# Designing a minibinder for a Vibrio immunity protein

The surface this binder covers is made mostly of loops, with a little helix and strand, and it mixes hydrophobic side chains with patches of acidic and basic ones. It belongs to an MXAN-0049 domain-containing immunity protein from Vibrio, and the sequence shown may be just one domain.

Target sequence: MKLQAKEDAFTKVFGIQADVDKYLYLEQTSLSGSEAIRDGEWLIFDGSSKLSTWHPITLDWLMHDDSADLEKPMVAAWGSSTFVIRHDIAPKFQEKMGASCEFLPVNVDNSVWYALNVVSKLDALDSELTEVNYKPNGRIHKTRPYKRFVVDRNKVSTPKLFKLSDTPISLYTSNAENSFLNLVTKNEFTGLSFYEIESSGS

The starting binder, 83 residues long: SVKREAIEAFREAAPGIPREFRQETLELLAAHAGDLEREPLTLVAKPRRKGRKPAAVLHVRRDASGRLVGIVASTEDPDAVLD

The predicted pose of the binder on its target:
């Protein structure tokens, strides 16, 4: 699928996270009562295709003592590796993002919502500018693995929405016109926040 | 495989992990499963909300032959995690 070069042009890369200070997020119900984890495997979104074997599961809003002031978002986190899209806005995401991810049906609030499974996983770090934070024993620090994290924009072949191999649980977007960032912000879809990632390239 | 064994061990550890961090902790474990054969690993799920304590610290346990025999979850301060 080839996009117009102007619509694929971008100058910035963004990380995506749930705006957890304002919005609830989703979980599978208690692990002792969890639905459909086949043969001892948990559902994880590692960039592999899941559409052909997918069976819908039920997700619930996580409620705890600090949840009283939080709202249900239009786009909700389930972990860090997917975002679950409300039924009424999902067609806009399917139209714009269908080449970059799979839309996996889940049940939320007695409705069908869609978990995004991003299948574009890129080796796109700038190897010269990125600085890994090593411990004296040569292992990477667990809490702050990078002193400097730089994406090489020339290596980002799918700027709409992607994963990076070096940070495998996170999702990224760009300021390309057809990007996930612009889809969310122009339509004022609630639930997410974006943070700019240092990037290189011409 | 080590990934499958680690994920199955996570099921037994999961009730000890605060609910809000279980999915991210599983994602981190799966993402770093290849590193589990090198040494005991400590994985830290960061709190998502300001003022919350660290989510979970996972300690990988191995027998004398290096085979993975368990994963223990803790909510202790990650700065107190042993190397």
């Amino acid at each position: 699928m080839k996009l117009q070069a102007k619509e694929d042009a971008f100058t910035k890369v963004f990380g995506i996270q749930a705006d957890v200070d304002k919005y609830l997020y989703l979980e599978q119900t208690s692990l002792s009562g969890s639905e459909a984890i086949r043969d001892g495997e948990w559902l994880i979104f590692d960039g592999s295709s899941k559409l052909s074997t997918w069976h819908p599961i039920t997700l619930d809003w996580l409620m705890h003592d600090d949840s009283a002031d939080l709202e249900k978002p239009m786009v909700a986190a389930w972990g860090s590796s997917t975002f679950v899209i409300r039924h009424d806005i999902a067609p806009k995401f399917q139209e714009k993002m269908g080449a970059s991810c799979e839309f996996l049906p889940v049940n939320v609030d007695n409705s069908v919502w869609y978990a995004l499974n991003v299948v574009s996983k890129l080796d796109a770090l700038d190897s010269e500018l990125t600085e890994v934070n090593y411990k004296p024993n040569g292992r990477i620090h667990k809490t702050r693995p990078y002193k400097r994290f730089v994406v090489d924009r020339n290596k980002v072949s799918t700027p709409k929405l992607f994963k990076l191999s070096d940070t495998p649980i996170s999702l990224y977007t760009s300021n390309a016109e057809n990007s996930f960032l612009n889809l969310v912000t122009k339509n004022e879809f609630t639930g997410l926040s974006f943070y700019e990632i240092e990037s290189s390239g011409s | 495989s080590v990934k499958r064994e680690a994920i199955e061990a996570f099921r037994e550890a999961a009730p000890g992990i605060p609910r809000e961090f279980r999915q991210e902790t599983l994602e981190l474990l799966a993402a770093h499963a290849g590193d589990l054969e090198r040494e005991p690993l400590t994985l830290v799920a960061k709190p998502r909300r300001k003022g919350r304590k660290p989510a979970a610290v996972l300690h990988v346990r191995r027998d004398a032959s290096g085979r993975l025999v368990g994963i223990v979850a803790s909510t202790e301060d990650p700065d107190a995690v042993l190397d």

Every structure and binding outcome here is computed, and none is measured. Each candidate carries one substitution in the binder and is compared with the baseline, the best design up to that point.

## 1. R11→L

True or false: R11→L and the baseline are predicted to bind about equally? True. In the binder's first helix, R11 only grazes the target's I37 and W42, while the shorter, hydrophobic leucine settles against target G33. The pose shifts, and binder R19 trades a salt bridge with target E27 for one with target D60. Gains and losses seem to balance, and the baseline stays.

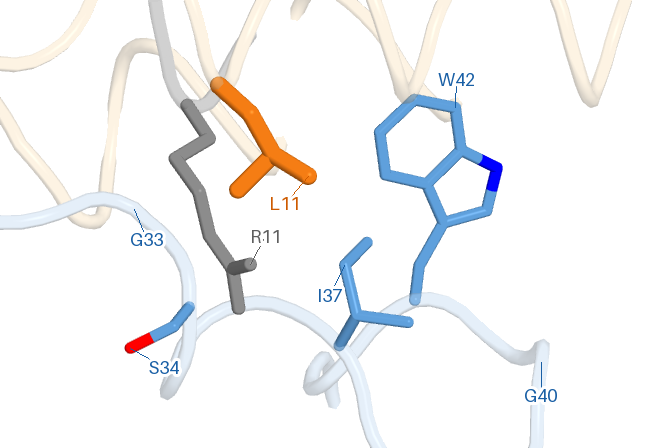
R11→L near the target's G33, I37 and W42, with the old side chain gray, the new one orange and target residues blue. Here and below, any dashes link polar atoms that lie close in one sampled model; a bond that most other predictions lack is treated as absent in the text.

## 2. R22→Q

Does R22→Q compromise predicted binding? Yes, it does. R22, in the binder's second helix, lies against the target's L31. Arginine can pack with the hydrocarbon part of its long side chain, and glutamine offers less reach and no charge. Either difference might matter, but the model cannot place this candidate reliably, so its contacts are unknown. R22 is kept.

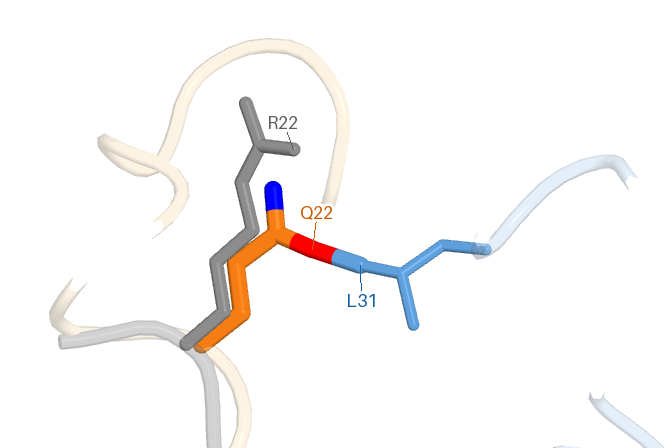
R22→Q beside the target's L31.

## 3. L43→W

What's the verdict on L43→W? Neutral, with predicted binding essentially unchanged. Neither leucine nor the bulkier tryptophan makes a lasting target contact from this spot in the binder's first strand, which may be why the size is tolerated. A few contacts lapse elsewhere, including binder R22 against target L31, at no apparent cost. The substitution is not adopted.

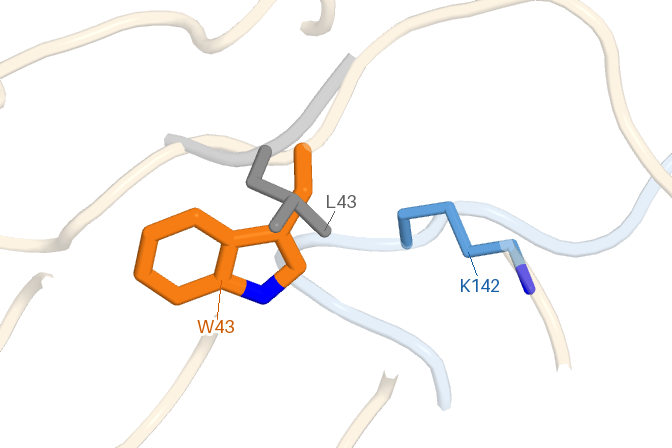
L43→W with the target's K142.

## 4. I71→D

Is it true that I71→D leaves predicted binding about the same? No, this candidate is predicted to bind far better. Position 71, in the binder's third strand, has no persistent target contact as either isoleucine or aspartate. The differences appear elsewhere: binder H32 now packs against target K142, binder D35 forms a salt bridge with that lysine, and binder I7 moves from target W42 to I44. Binder R19 loses its salt bridge with target E27.

Exchanging a hydrophobic side chain for a charged one may alter how the binder folds or sits, though the contacts do not reveal how. This candidate becomes the baseline.

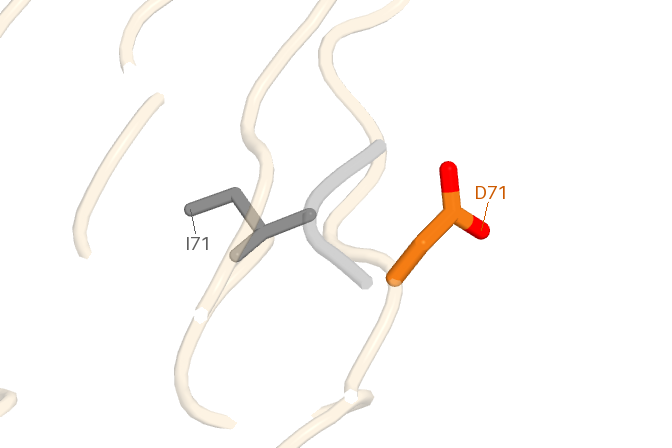
I71→D, with the old binder laid onto the new pose and no target residue near enough to draw.

## 5. K46→P

Is K46→P expected to compromise binding? Yes, predicted binding weakens. K46 sits in a binder loop and only brushes the target's T143, and proline makes no regular contact. Binder H32 and D83 also lose contacts with target K142, despite new salt bridges elsewhere. Proline restricts the backbone, so it may disturb how this region meets the target. K46 stays.

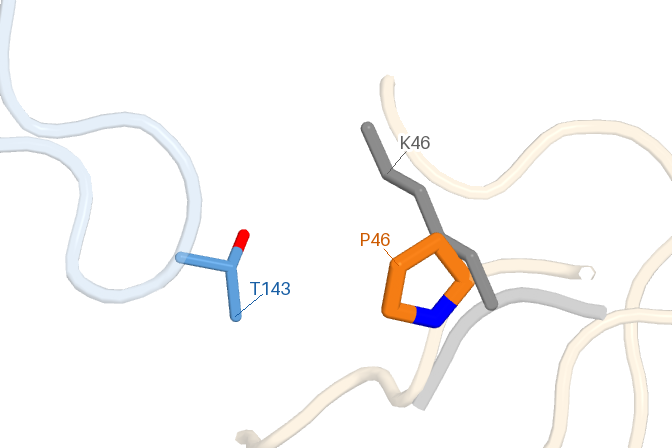
K46→P near the target's T143.

## 6. E27→H

How does E27→H fare? Very unfavourably, with far weaker predicted binding. From the second helix, the binder's E27 packs against the target's G79, S81 and I169 and hydrogen-bonds to the backbone of target S80. Histidine gives up all of this and rests on target I44 as the pose shifts. A flexible side chain ending in a carboxylate appears to suit this loop much better than a ring does. The substitution is dropped.

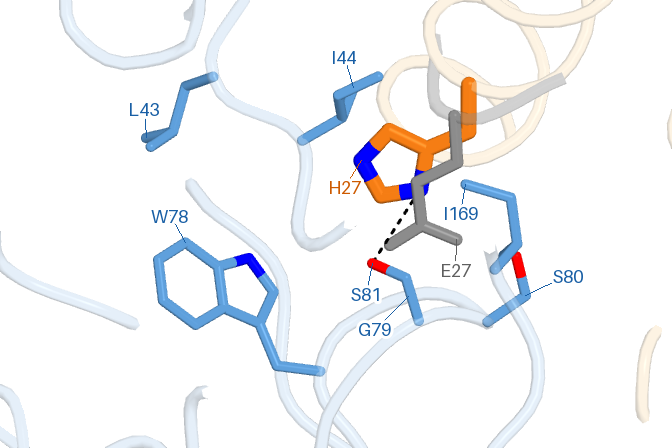
E27→H among the target's I44, G79, S80, S81 and I169.

## 7. E27→D

True or false: E27→D matches the baseline in predicted binding? False; it is predicted to bind worse. Aspartate keeps the negative charge but is one carbon shorter. It still touches the target's I169, yet loses target G79 and S81 and the hydrogen bond to the S80 backbone. Charge alone is evidently insufficient, and glutamate's reach probably matters. The binder keeps E27.

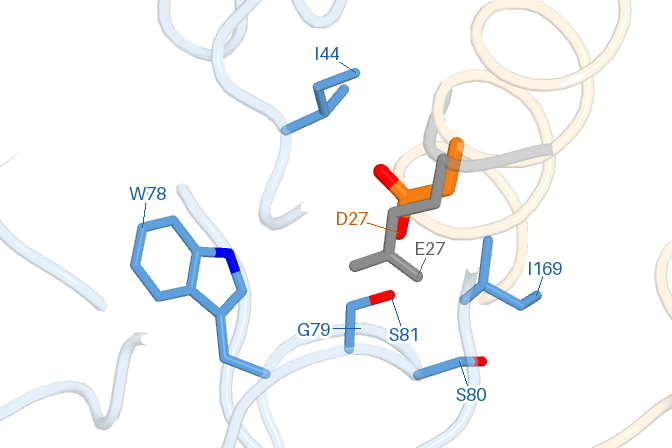
E27→D beside the target's G79, S80, S81 and I169.

## 8. Q23→R

Does Q23→R compromise predicted binding? No, it improves it. Like glutamine, arginine at this second-helix position hydrogen-bonds to the backbone of target L43 and packs against target W78 and G79, although a backbone hydrogen bond with target E27 disappears. Nearby, binder R19 gains packing and a hydrogen bond with target E27, and binder E20 moves from target Y25 to L62.

The longer, positively charged side chain may suit a site with backbone oxygens and an acidic neighbour, or the benefit may come from the adjustments around it. The new baseline carries both I71→D and Q23→R.

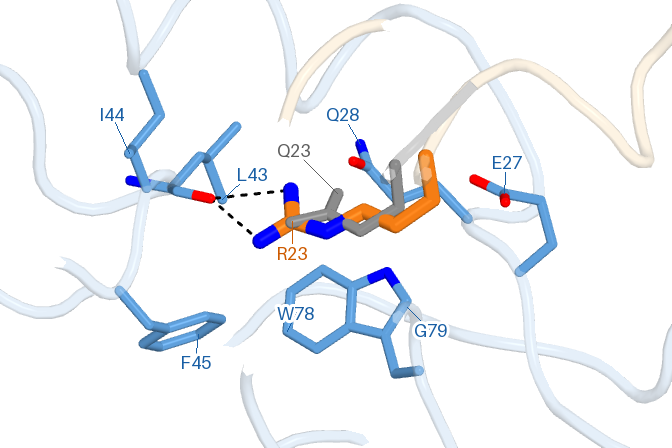
Q23→R with the target's E27, L43, W78 and G79.

## 9. A14→P

What's the verdict on A14→P? Strongly unfavourable, as predicted binding is much weaker. A14, in the binder's first helix, makes only glancing contact with target L31, and proline loses even that. So small a contact hardly explains the drop. Proline lacks the backbone NH that a helix relies on, and it directly precedes binder P15 here, so distortion is plausible. Binder E20 and L26 also lose their packing on target L62 and I44, respectively. Alanine stays.

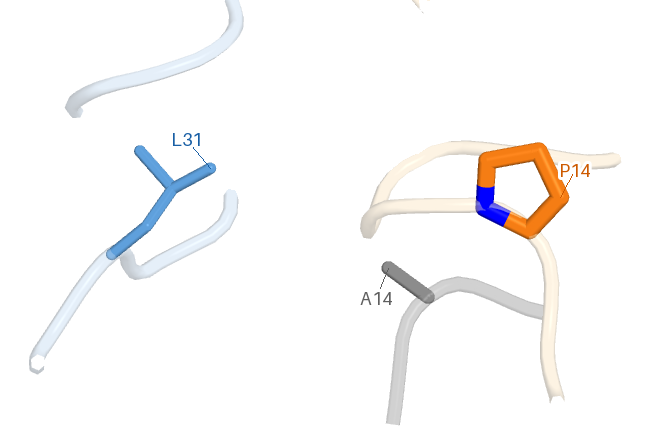
A14→P next to the target's L31.

## 10. L28→Y

Is it true that L28→Y and the baseline are expected to bind about equally? No, the candidate is predicted to bind worse. Both side chains pack against the target's I169 from the second helix. With tyrosine, however, binder D35, E39 and D83 each lose an interaction with target K142. The larger ring may nudge that part of the binder out of position, so L28 remains.

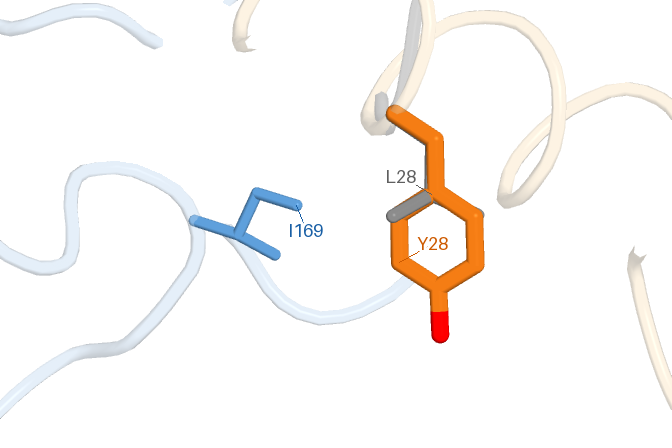
L28→Y against the target's I169.

## 11. R19→S

Does R19→S compromise predicted binding? Yes. R19 does several jobs from the second helix: it hydrogen-bonds to the backbones of target E27 and Q28, packs against target E27 and L62, and forms a salt bridge with target D60. Serine only skims E27 and L62, apparently too short for that network and without a charge to pair with the aspartate. R19 is retained.

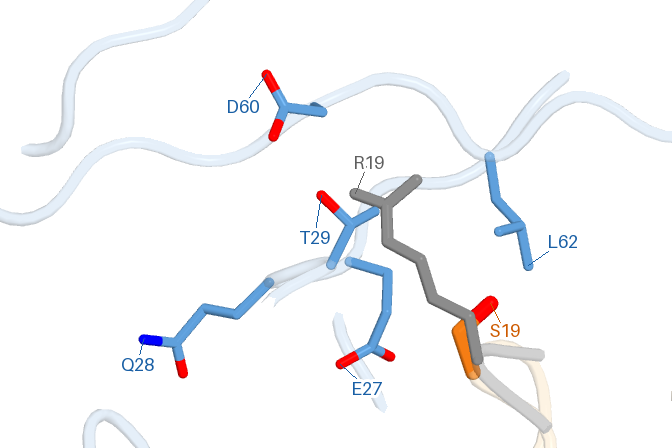
R19→S among the target's E27, Q28, D60 and L62.

## 12. E20→Q

Where does E20→Q leave predicted binding? Weaker than the baseline's. E20, also in the second helix, packs against the target's L62 and H64. Glutamine is similar in size but neutral, and it keeps only L62. Binder R19 loses its hydrogen bond to target E27, while binder R49 gains salt bridges with target D21 and D69. The carboxylate may help organize its neighbours, although it makes no salt bridge to the target. E20 stays.

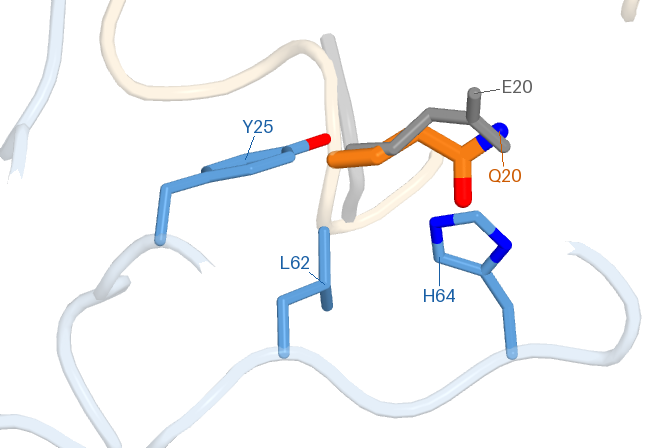
E20→Q near the target's Y25, L62 and H64.

## 13. R48→F

True or false: R48→F is predicted to bind about as well as the baseline? False; predicted binding falls. From a binder loop, R48 packs against the target's V20, Y25 and G79 and hydrogen-bonds to the G79 backbone. Phenylalanine preserves the packing on all three, but its ring cannot make that bond. The site seems to favor a polar tip as well as bulk, and arginine is kept.

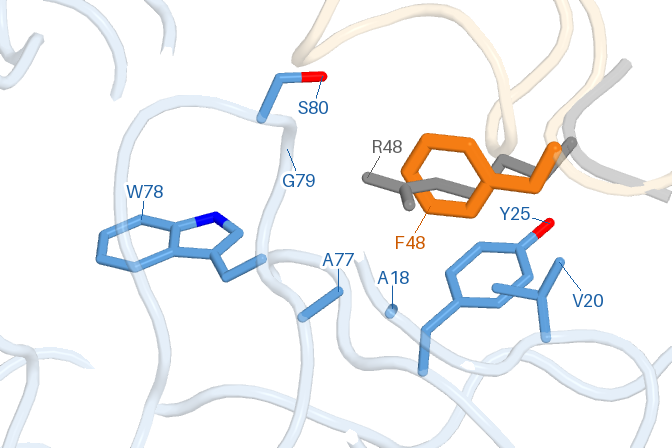
R48→F with the target's V20, Y25 and G79.

## 14. R52→Q

Is R52→Q expected to compromise binding? Yes, the prediction is weaker. R52, further along the same loop, packs against target H64 and forms salt bridges with target D65 and D66. Glutamine is shorter and uncharged, and it just grazes D66. Losing the positive partner for these two acids is a likely cause, though binder R19 also loses its salt bridge with target D60. The baseline holds.

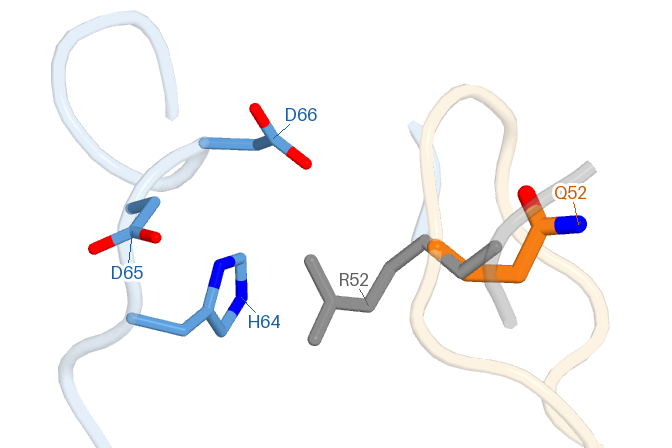
R52→Q facing the target's H64, D65 and D66.

## 15. E20→M

What's the verdict on E20→M? Unfavourable, with weaker predicted binding. Hydrophobic methionine might seem a natural partner for the target's L62, but it only brushes target Y25, L62 and H64, where glutamate packs against the latter two. As with glutamine, binder R19 loses its hydrogen bond to target E27 and binder R48 leaves target G79. Both neutral replacements thus point to a supporting role for the charge, and E20 stays.

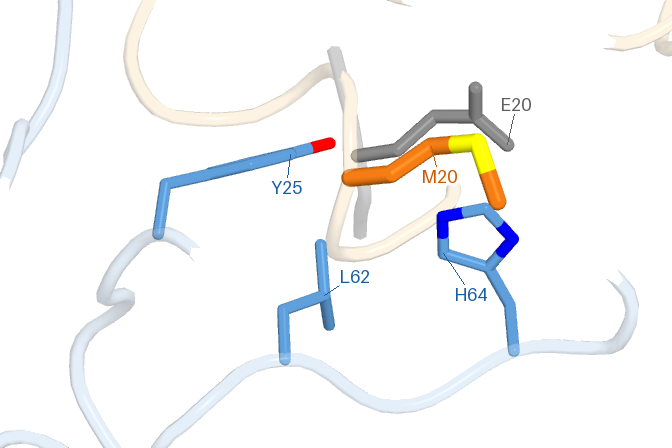
E20→M beside the target's Y25, L62 and H64.

## 16. R22→T

Is it true that R22→T makes little difference to predicted binding? No, the candidate is predicted to bind far worse. Threonine is short, neutral and branched near the backbone, which suits a helix poorly. As with glutamine, no dependable pose emerges, so the cause is uncertain. R22's one packing partner, target L31, hardly accounts for so large an effect; its length or charge may also support the binder's shape. Arginine remains.

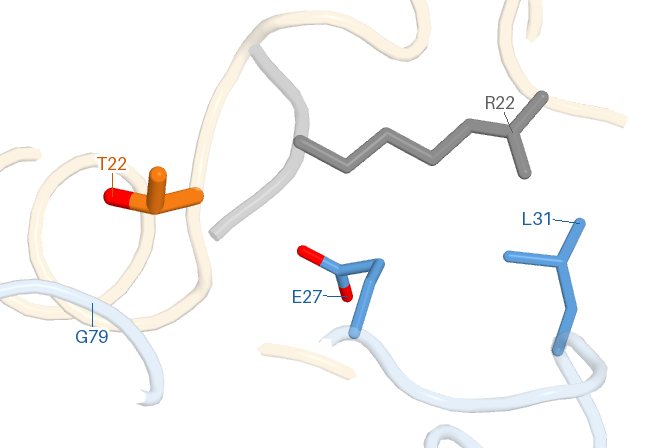
R22→T, with the candidate laid onto the earlier design's pose near the target's E27, L31 and G79.

## 17. L26→H

Does L26→H compromise predicted binding? Yes, it does. L26 packs against the target's I44 from the second helix. Histidine touches more of the target, reaching W42 and L43 as well, but its polar ring is probably a poorer match for these hydrophobic residues. Binder L28, D35 and E39 also lose packing on target I169, K142 and R139, respectively. Leucine is kept.

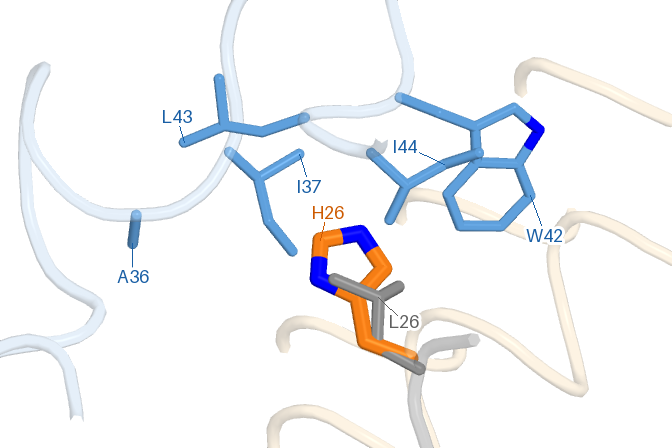
L26→H against the target's W42, L43 and I44.

## 18. R52→N

How does R52→N fare? Unfavourably, with weaker predicted binding. Asparagine, neutral and shorter still than glutamine, makes no lasting target contact. Arginine's packing on target H64 and its salt bridges with target D65 and D66 all disappear. Both replacements suggest that this acidic loop favors a long, positive side chain, and R52 stays.

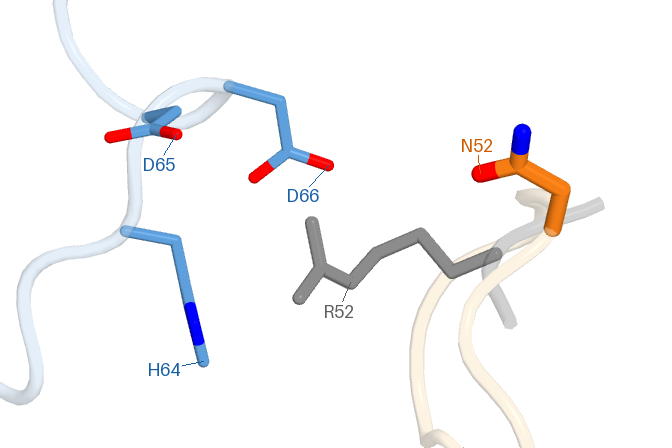
R52→N near the target's H64, D65 and D66.

## What this target wants from a binder

The best design is candidate 8, which carries I71→D and Q23→R. It is predicted to bind far better than the starting design, and its interface is modelled with confidence.

Final sequence: SVKREAIEAFREAAPGIPREFRRETLELLAAHAGDLEREPLTLVAKPRRKGRKPAAVLHVRRDASGRLVGDVASTEDPDAVLD

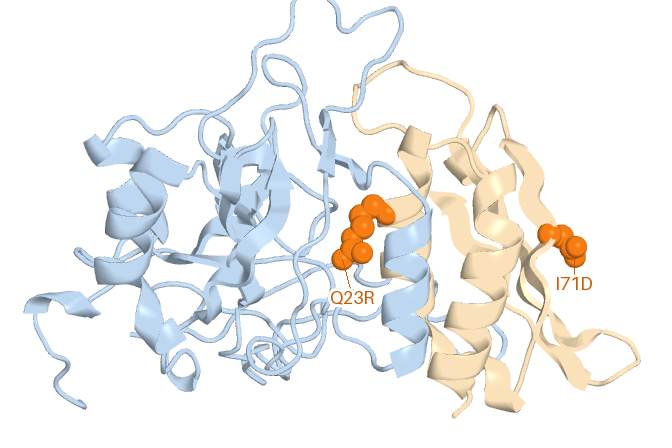
The whole final complex, with the target pale blue, the binder pale orange and the side chains that differ from the start as orange spheres.

The binder's second helix carries much of the interface. There the predictions favor arginine at 19 for the target's D60 and nearby backbone, at 22 beside target L31, and at 23 against target L43, W78 and G79. They favor glutamate at 20, by target L62 and H64, and at 27, where it reaches the backbone of target S80 and S81. Leucines at 26 and 28 suit the target's I44 and I169.

In the binder's loop, the predictions favor R48, which combines packing with a hydrogen bond to target G79, and R52, which pairs with target D65 and D66. Binder H32, D35, E39 and D83 gather around target K142, though none is tested by substitution. Away from direct contact, aspartate is strongly favored over isoleucine at binder position 71, for reasons that remain unclear.

The predictions argue against shortening or neutralizing these charged side chains, replacing L26 or L28 with the rings tried here, and placing proline at 14 or 46. Binder positions 11 and 43 each tolerate the one substitution tried, with no predicted gain.